Interviewer: The target is 2-aminomuconate deaminase.

Target sequence: MAQDRHIITEKAPIAVGAYPHANIVGDLIFVSGIGPRHPKTNEIVGGPICDGDGNPLDYDIKAQTRQVIENIKAILEEAGSSLNNVVDCLCFLVDMERDFTGYNEIYAEYFTDIMAARTTVSVKALPTNIAVELKVIAKMTQG

Starting minibinder: MRKFKVLSGADLVLEDKDGNDLPVQLQVVMDEDGELAYVLEDEDGKEYLLRASNFKYDAEKNGEKIAIDADLEELN

Modelled complex:
Amino acid sequence: MAQDRHIITEKAPIAVGAYPHANIVGDLIFVSGIGPRHPKTNEIVGGPICDGDGNPLDYDIKAQTRQVIENIKAILEEAGSSLNNVVDCLCFLVDMERDFTGYNEIYAEYFTDIMAARTTVSVKALPTNIAVELKVIAKMTQG
Amino acid sequence: MRKFKVLSGADLVLEDKDGNDLPVQLQVVMDEDGELAYVLEDEDGKEYLLRASNFKYDAEKNGEKIAIDADLEELN
Repeated sequence: MAQDRHIITEKAPIAVGAYPHANIVGDLIFVSGIGPRHPKTNEIVGGPICDGDGNPLDYDIKAQTRQVIENIKAILEEAGSSLNNVVDCLCFLVDMERDFTGYNEIYAEYFTDIMAARTTVSVKALPTNIAVELKVIAKMTQG
Repeated sequence: MRKFKVLSGADLVLEDKDGNDLPVQLQVVMDEDGELAYVLEDEDGKEYLLRASNFKYDAEKNGEKIAIDADLEELN
């Protein structure tokens, strides 16, 4: 019987909070909420939603969404799986009205041919100055 | 008393019915029978069992704030 495994990889941002990037349990991978920070620079790809004084910035939701999905891809690949094995996607948007269309365009680029369930919800904020975060569940690849 | 194994999570700030910030940790958990659930944990450590089917938004109409199902079951 396989033991639970935690995934830690330098190809994804440093994990925040009390839980790992991903947890492998049986045949499933449970990925924690992943944001658009670049794994090497820790910068928000696409830019933050506001500056250090709280003034709004004109961030790039498509760039943020792409980096989020690339970060998830890296985590899944480190675990021996892939985006093709994603079965469930939960997306959090800070500004649904402004950002849904751009986020959805990039989401579709990656997921149109993958039969994952998807829920997108609006939140008041995320822990850092990001506009989008995804949380996924995937299957392990067959070995 | 229930025992849950936390599998993954996400830190969120939701908005309560009065418009105030509601920091929560959304968790995917597994119970002793191996069944999966979503749990919200607030800043006071209070936990609520959440059924994903109760999340509904009309994002295209007006960007409605998240409505957490009023039938949340308190775990402690």

Designer: Every structure and binding effect discussed here is predicted, not measured.

Interviewer: Binder E15 rests against target K124. Will the target be bound less tightly after E15M?

Designer: No, about equally tightly in the prediction, so the starting design stays. Methionine also lies against that lysine, suggesting the charge is dispensable, though other contacts shift too.

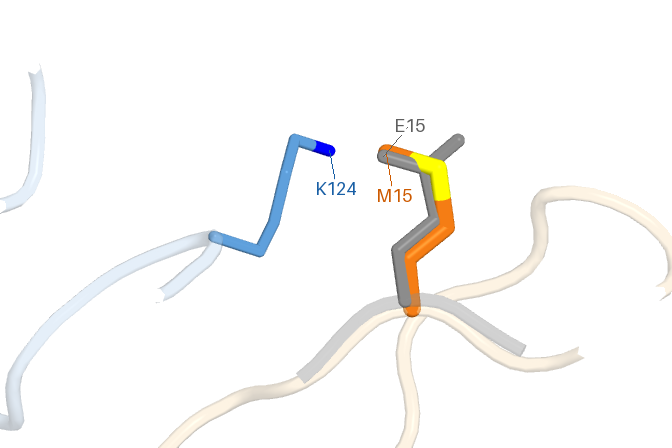
E15M beside target K124, with the old side chain gray, the new orange and the target blue. Throughout, dashed lines are the polar contacts of just the one model drawn; the text follows the consensus of the predictions, so the two can differ.

Interviewer: Binder K5 forms a salt bridge with target D4, while binder E64 has no steady partner. Would K5R+E64M be an upgrade?

Designer: Yes, a predicted upgrade, and the new running best. R5 only grazes target V25, but M64 meets target V121 and pairs backbones with target S122. That pairing may anchor the binder's sixth strand, though neither mutation is tested alone.

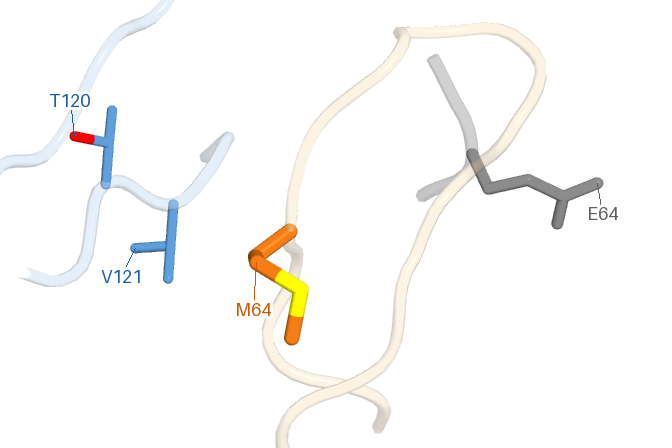
E64M near target T120 and V121, with the old binder overlaid on the new pose.

Interviewer: Binder D11 touches target P127, and binder L12 touches target F92 and V123. Rate D11E+L12M: helps, hurts, or neutral?

Designer: Neutral, as modelled, so neither is kept. Both retain their partners, probably because one stays acidic and the other hydrophobic.

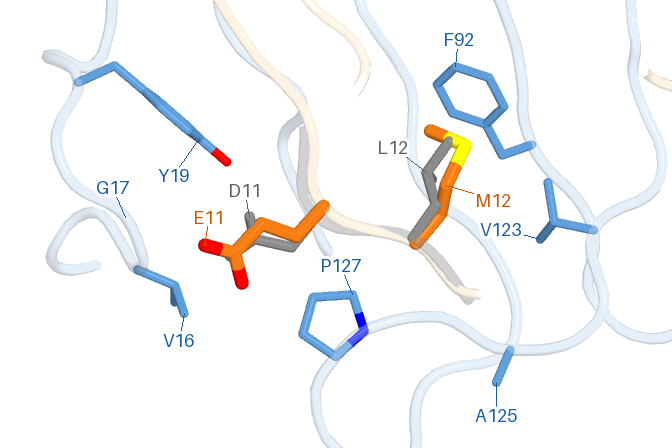
D11E+L12M among target F92, V123 and P127.

Interviewer: Binder L7 sits against target V25 and F30, and binder L26 against target F92. Is this binder improved by L7V+L26M?

Designer: It appears not; predicted binding hardly changes, and the running best stands. The packing survives, V7's backbone bonds to target N23, and M26 also reaches target L90. These sites seem to tolerate similar nonpolar residues.

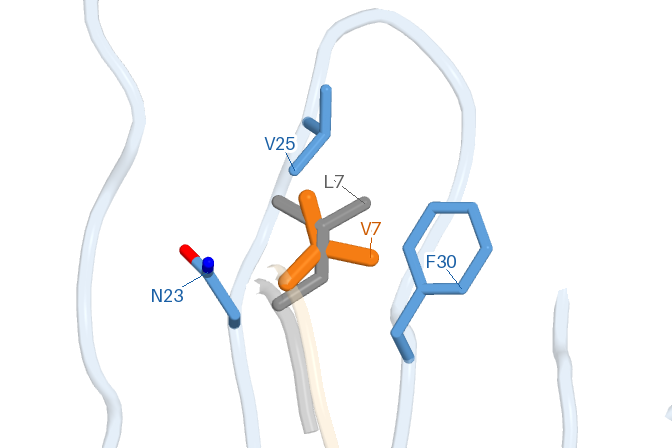
L7V beside target N23, V25 and F30.

Interviewer: Binder A10, in the first strand, meets target F92. Will the target be bound less tightly after A10F?

Designer: Yes, far less tightly by prediction, so alanine stays. No reliable bound arrangement emerges, leaving the new contacts unknown. Plausibly the ring cannot fit where a methyl group sits.

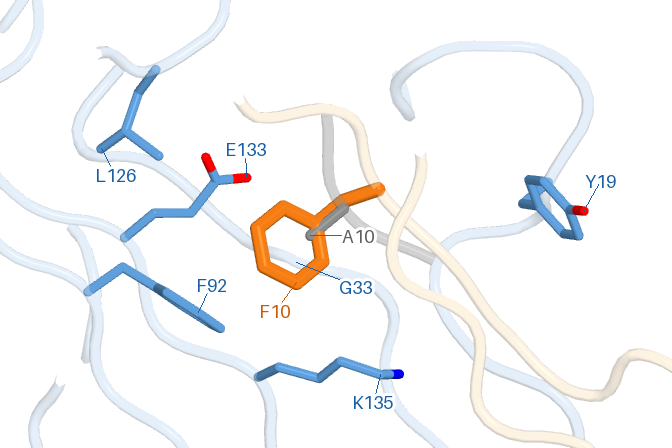
A10F amid target Y19, F92, E133 and K135.

Interviewer: Binder G9 hydrogen-bonds through its backbone to target S32 and G33. Suppose someone swaps in G9V. Is that an upgrade?

Designer: Yes, a computed upgrade, and it is carried forward. Valine preserves both bonds and adds packing against target Y19, which binder Q25 largely gives up. It likely covers aromatic surface that glycine, lacking a side chain, cannot.

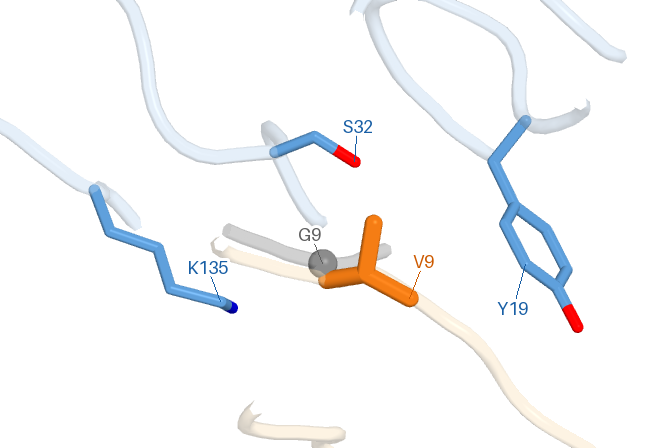
G9V with target Y19, S32 and K135.

Interviewer: Binder D11 leans on target P127, while binder L22 makes no lasting contact. Does D11E+L22H help, hurt, or do neither?

Designer: Neither, in the prediction, and the pair is dropped. E11 keeps the proline contact and H22 finds no partner. Binder G19 and D21 lose their hydrogen bond and salt bridge to target K124, perhaps offset by binder V13 settling against it.

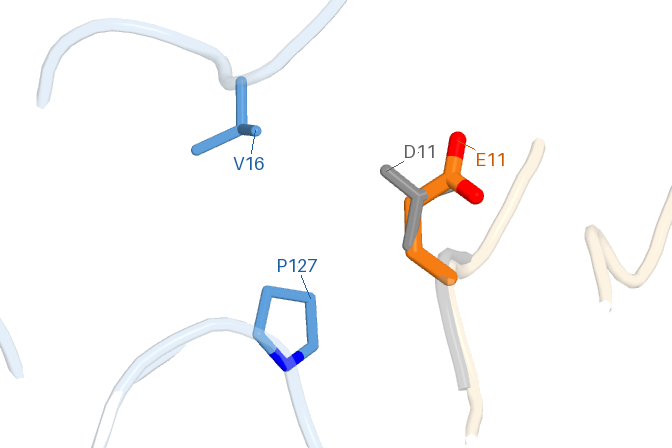
D11E near target V16 and P127.

Interviewer: Binder V28, in the second strand, contacts target F30. Is the binder improved by V28L?

Designer: It appears not; expected binding is much the same, so the running best holds. Leucine additionally reaches target I137, but binder L36 loses target F30, possibly an even trade.

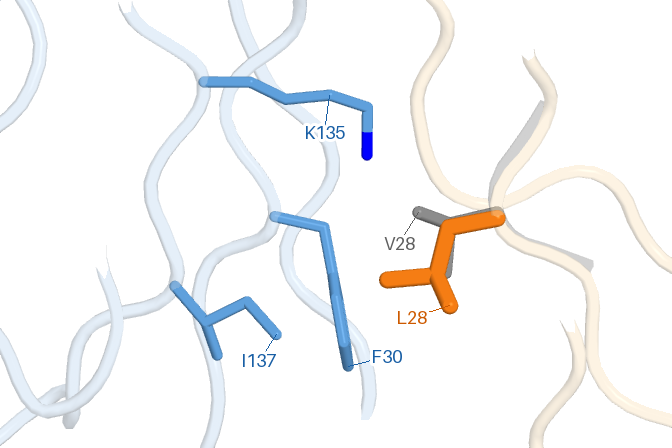
V28L beside target F30, K135 and I137.

Interviewer: Binder S8 nestles against target F30 and S32 and hydrogen-bonds to target K135. Binder Q25 skims target Y19. Will binding be looser after S8M+Q25Y?

Designer: Yes, predicted to be far looser, and both are discarded. M8 spreads across target F30, V31, K135 and I137 without the hydrogen bond, while Y25 has no steady contact. Crowding the lysine while removing its polar partner may be the cost, though the mutations aren't separated.

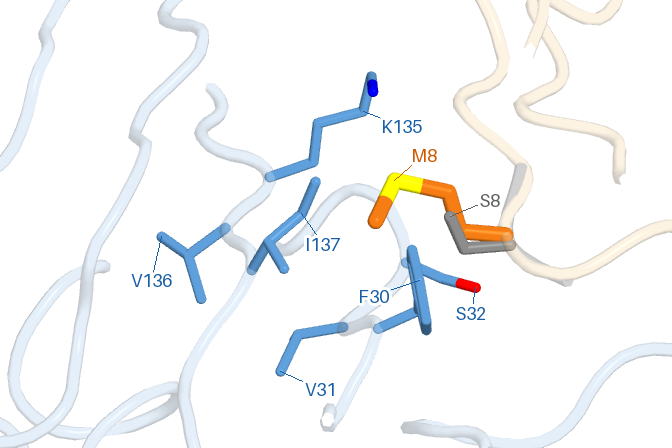
S8M among target F30, V31, K135 and I137.

Interviewer: In the running best, binder R5 forms a salt bridge with target D4, and binder E15 touches target K124. Would R5V+E15Y be an upgrade?

Designer: No, a modelled downgrade, so it isn't adopted. V5 loses touch with the target, while Y15 still meets the lysine. The missing salt bridge is a plausible cause, but tyrosine could share the blame.

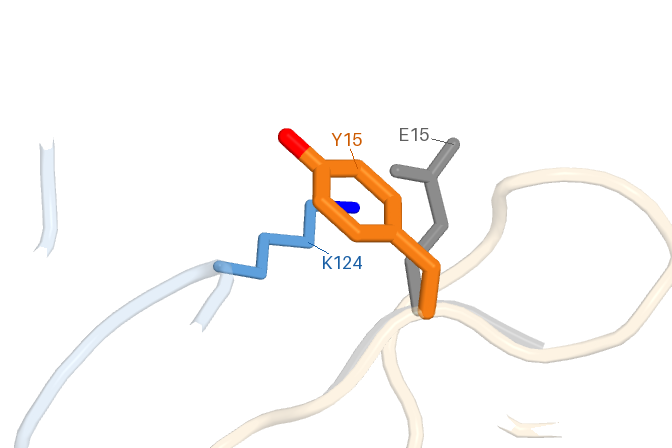
E15Y next to target K124.

Interviewer: Binder M64 pairs backbones with target S122, and binder I66 rests on target V121. How do you rate M64S+I66M?

Designer: It hurts predicted binding and is set aside. S64 disengages, and M66 takes over the backbone bond while still touching the valine. This suggests the sixth strand slips into a less favorable alignment.

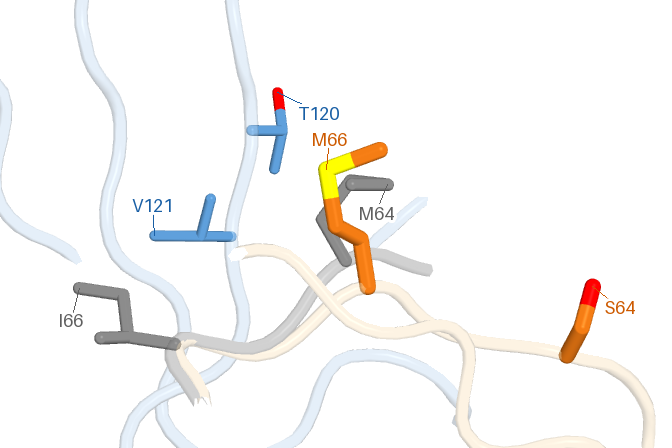
M64S+I66M near target T120 and V121, with the old binder overlaid on the new pose.

Interviewer: Binder L7 touches target F30 and bonds through its backbone to target N23. Binder K61, in a loop, meets target M96. Does L7Q+K61Y improve things?

Designer: It appears not; computed binding worsens, so neither stays. Q7 still touches the phenylalanine and hydrogen-bonds to the asparagine, while Y61 moves to target S122. Polar glutamine may suit the aromatic patch poorly, but either mutation could be responsible.

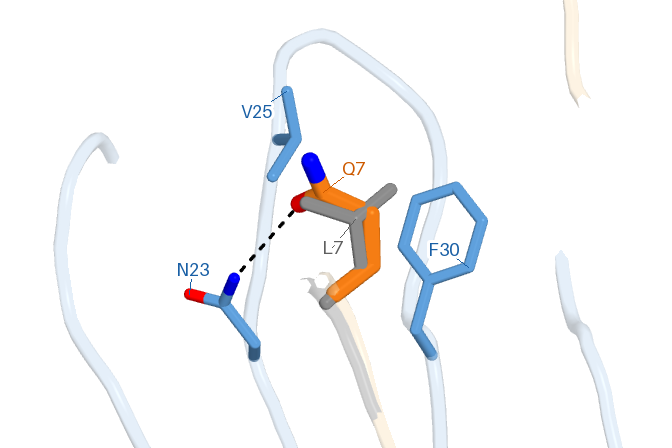
L7Q beside target N23, V25 and F30.

Interviewer: Binder V28 lies against target F30. Will the target be held less tightly after V28T?

Designer: No, more tightly by prediction, making this the running best. Threonine keeps that packing and adds a hydrogen bond to target K135. Since leucine brings no gain here, the likely advantage is a hydroxyl on a valine-sized side chain.

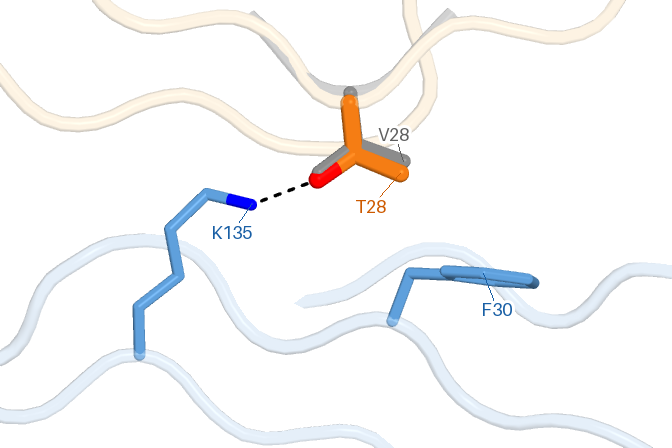
V28T with target F30 and K135.

Interviewer: Binder L12 sits against target F92 and V123. Suppose L12W goes in. An upgrade?

Designer: No, a large predicted downgrade, so leucine remains. Tryptophan touches the same pair, but binder L7 loses its backbone bond to target N23. Methionine seems tolerated here, so the rigid bulk probably displaces the first strand.

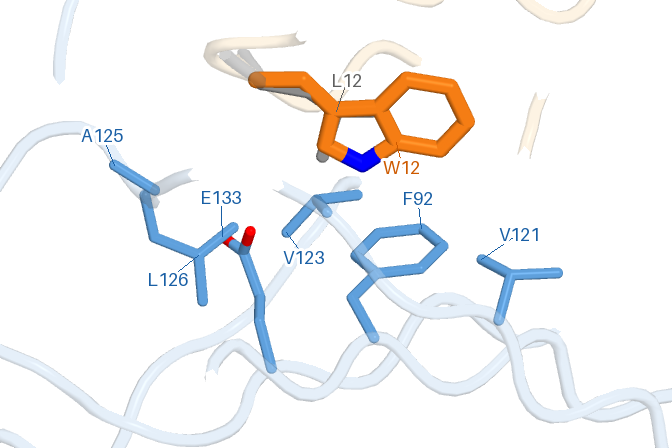
L12W among target F92, V121, V123 and L126.

Interviewer: Binder D11 contacts target P127, and binder K65 just brushes target V121 and S122. Rate D11E+K65V: helps, hurts, or neutral?

Designer: It helps, as modelled, and both are carried forward. Their contacts are unchanged and don't explain the gain. Earlier variants containing D11E are neutral, which hints at valine's preference for strands, but no variant isolates it.

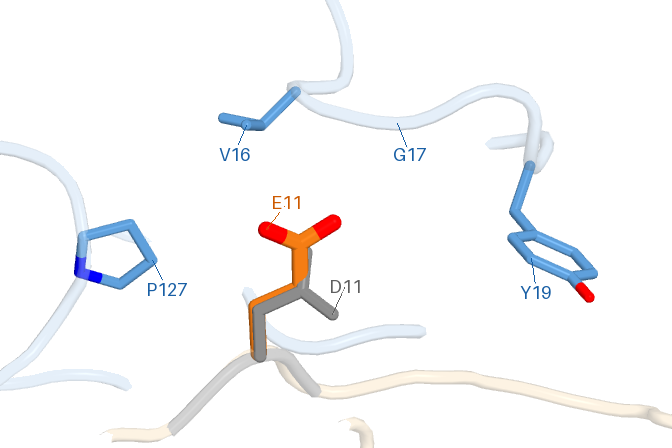
D11E near target V16, Y19 and P127.

Interviewer: Binder N62 lightly touches target M96 and E97. Is the binder improved by N62K?

Designer: It appears not; predicted binding stays about level, and asparagine is retained. Lysine settles against target E97 without a salt bridge, perhaps too peripheral a contact to matter.

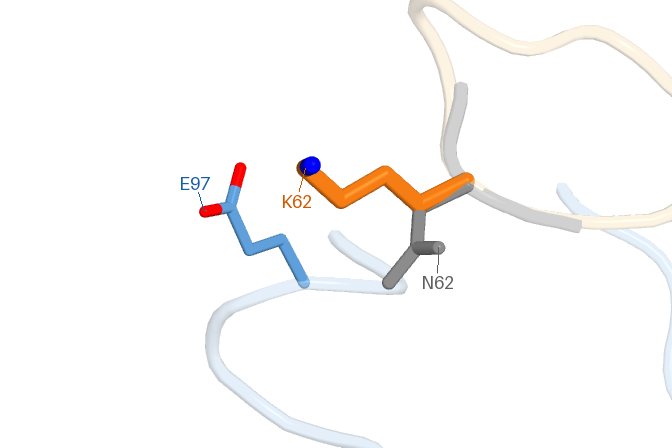
N62K beside target E97.

Interviewer: Which design comes out best overall?

Designer: The one carrying K5R+G9V+D11E+V28T+E64M+K65V. It is predicted to bind far better than the start, with a confidently modelled interface.

Its sequence: MRKFRVLSVAELVLEDKDGNDLPVQLQTVMDEDGELAYVLEDEDGKEYLLRASNFKYDAEKNGMVIAIDADLEELN

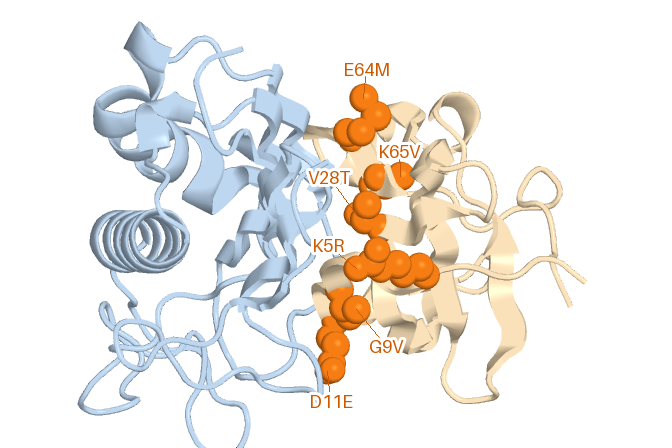
The final complex, with the target pale blue, the binder pale orange and the mutated side chains as orange spheres.

Interviewer: What does this target want from a binder?

Designer: The predictions favor a closely fitted first strand, its backbone hydrogen-bonded to target N23, S32, G33, K124 and A125. Along the binder, they favor valine at 9 against target Y19, small alanine at 10, and a medium hydrophobic residue at 12 against target F92 and V123. Nonpolar residues at binder positions 7 and 26 cover target F30 and F92, while small hydroxyl side chains at 8 and 28 partner target K135.

Farther out, they favor keeping binder R5 near target D4, and binder M64, V65 and I66 along target V121 and S122. They argue against bulky rings at binder positions 10 and 12 and, less certainly because those mutations come in pairs, against losing the hydroxyl at 8, the charge at 5 or the nonpolar side chain at 7.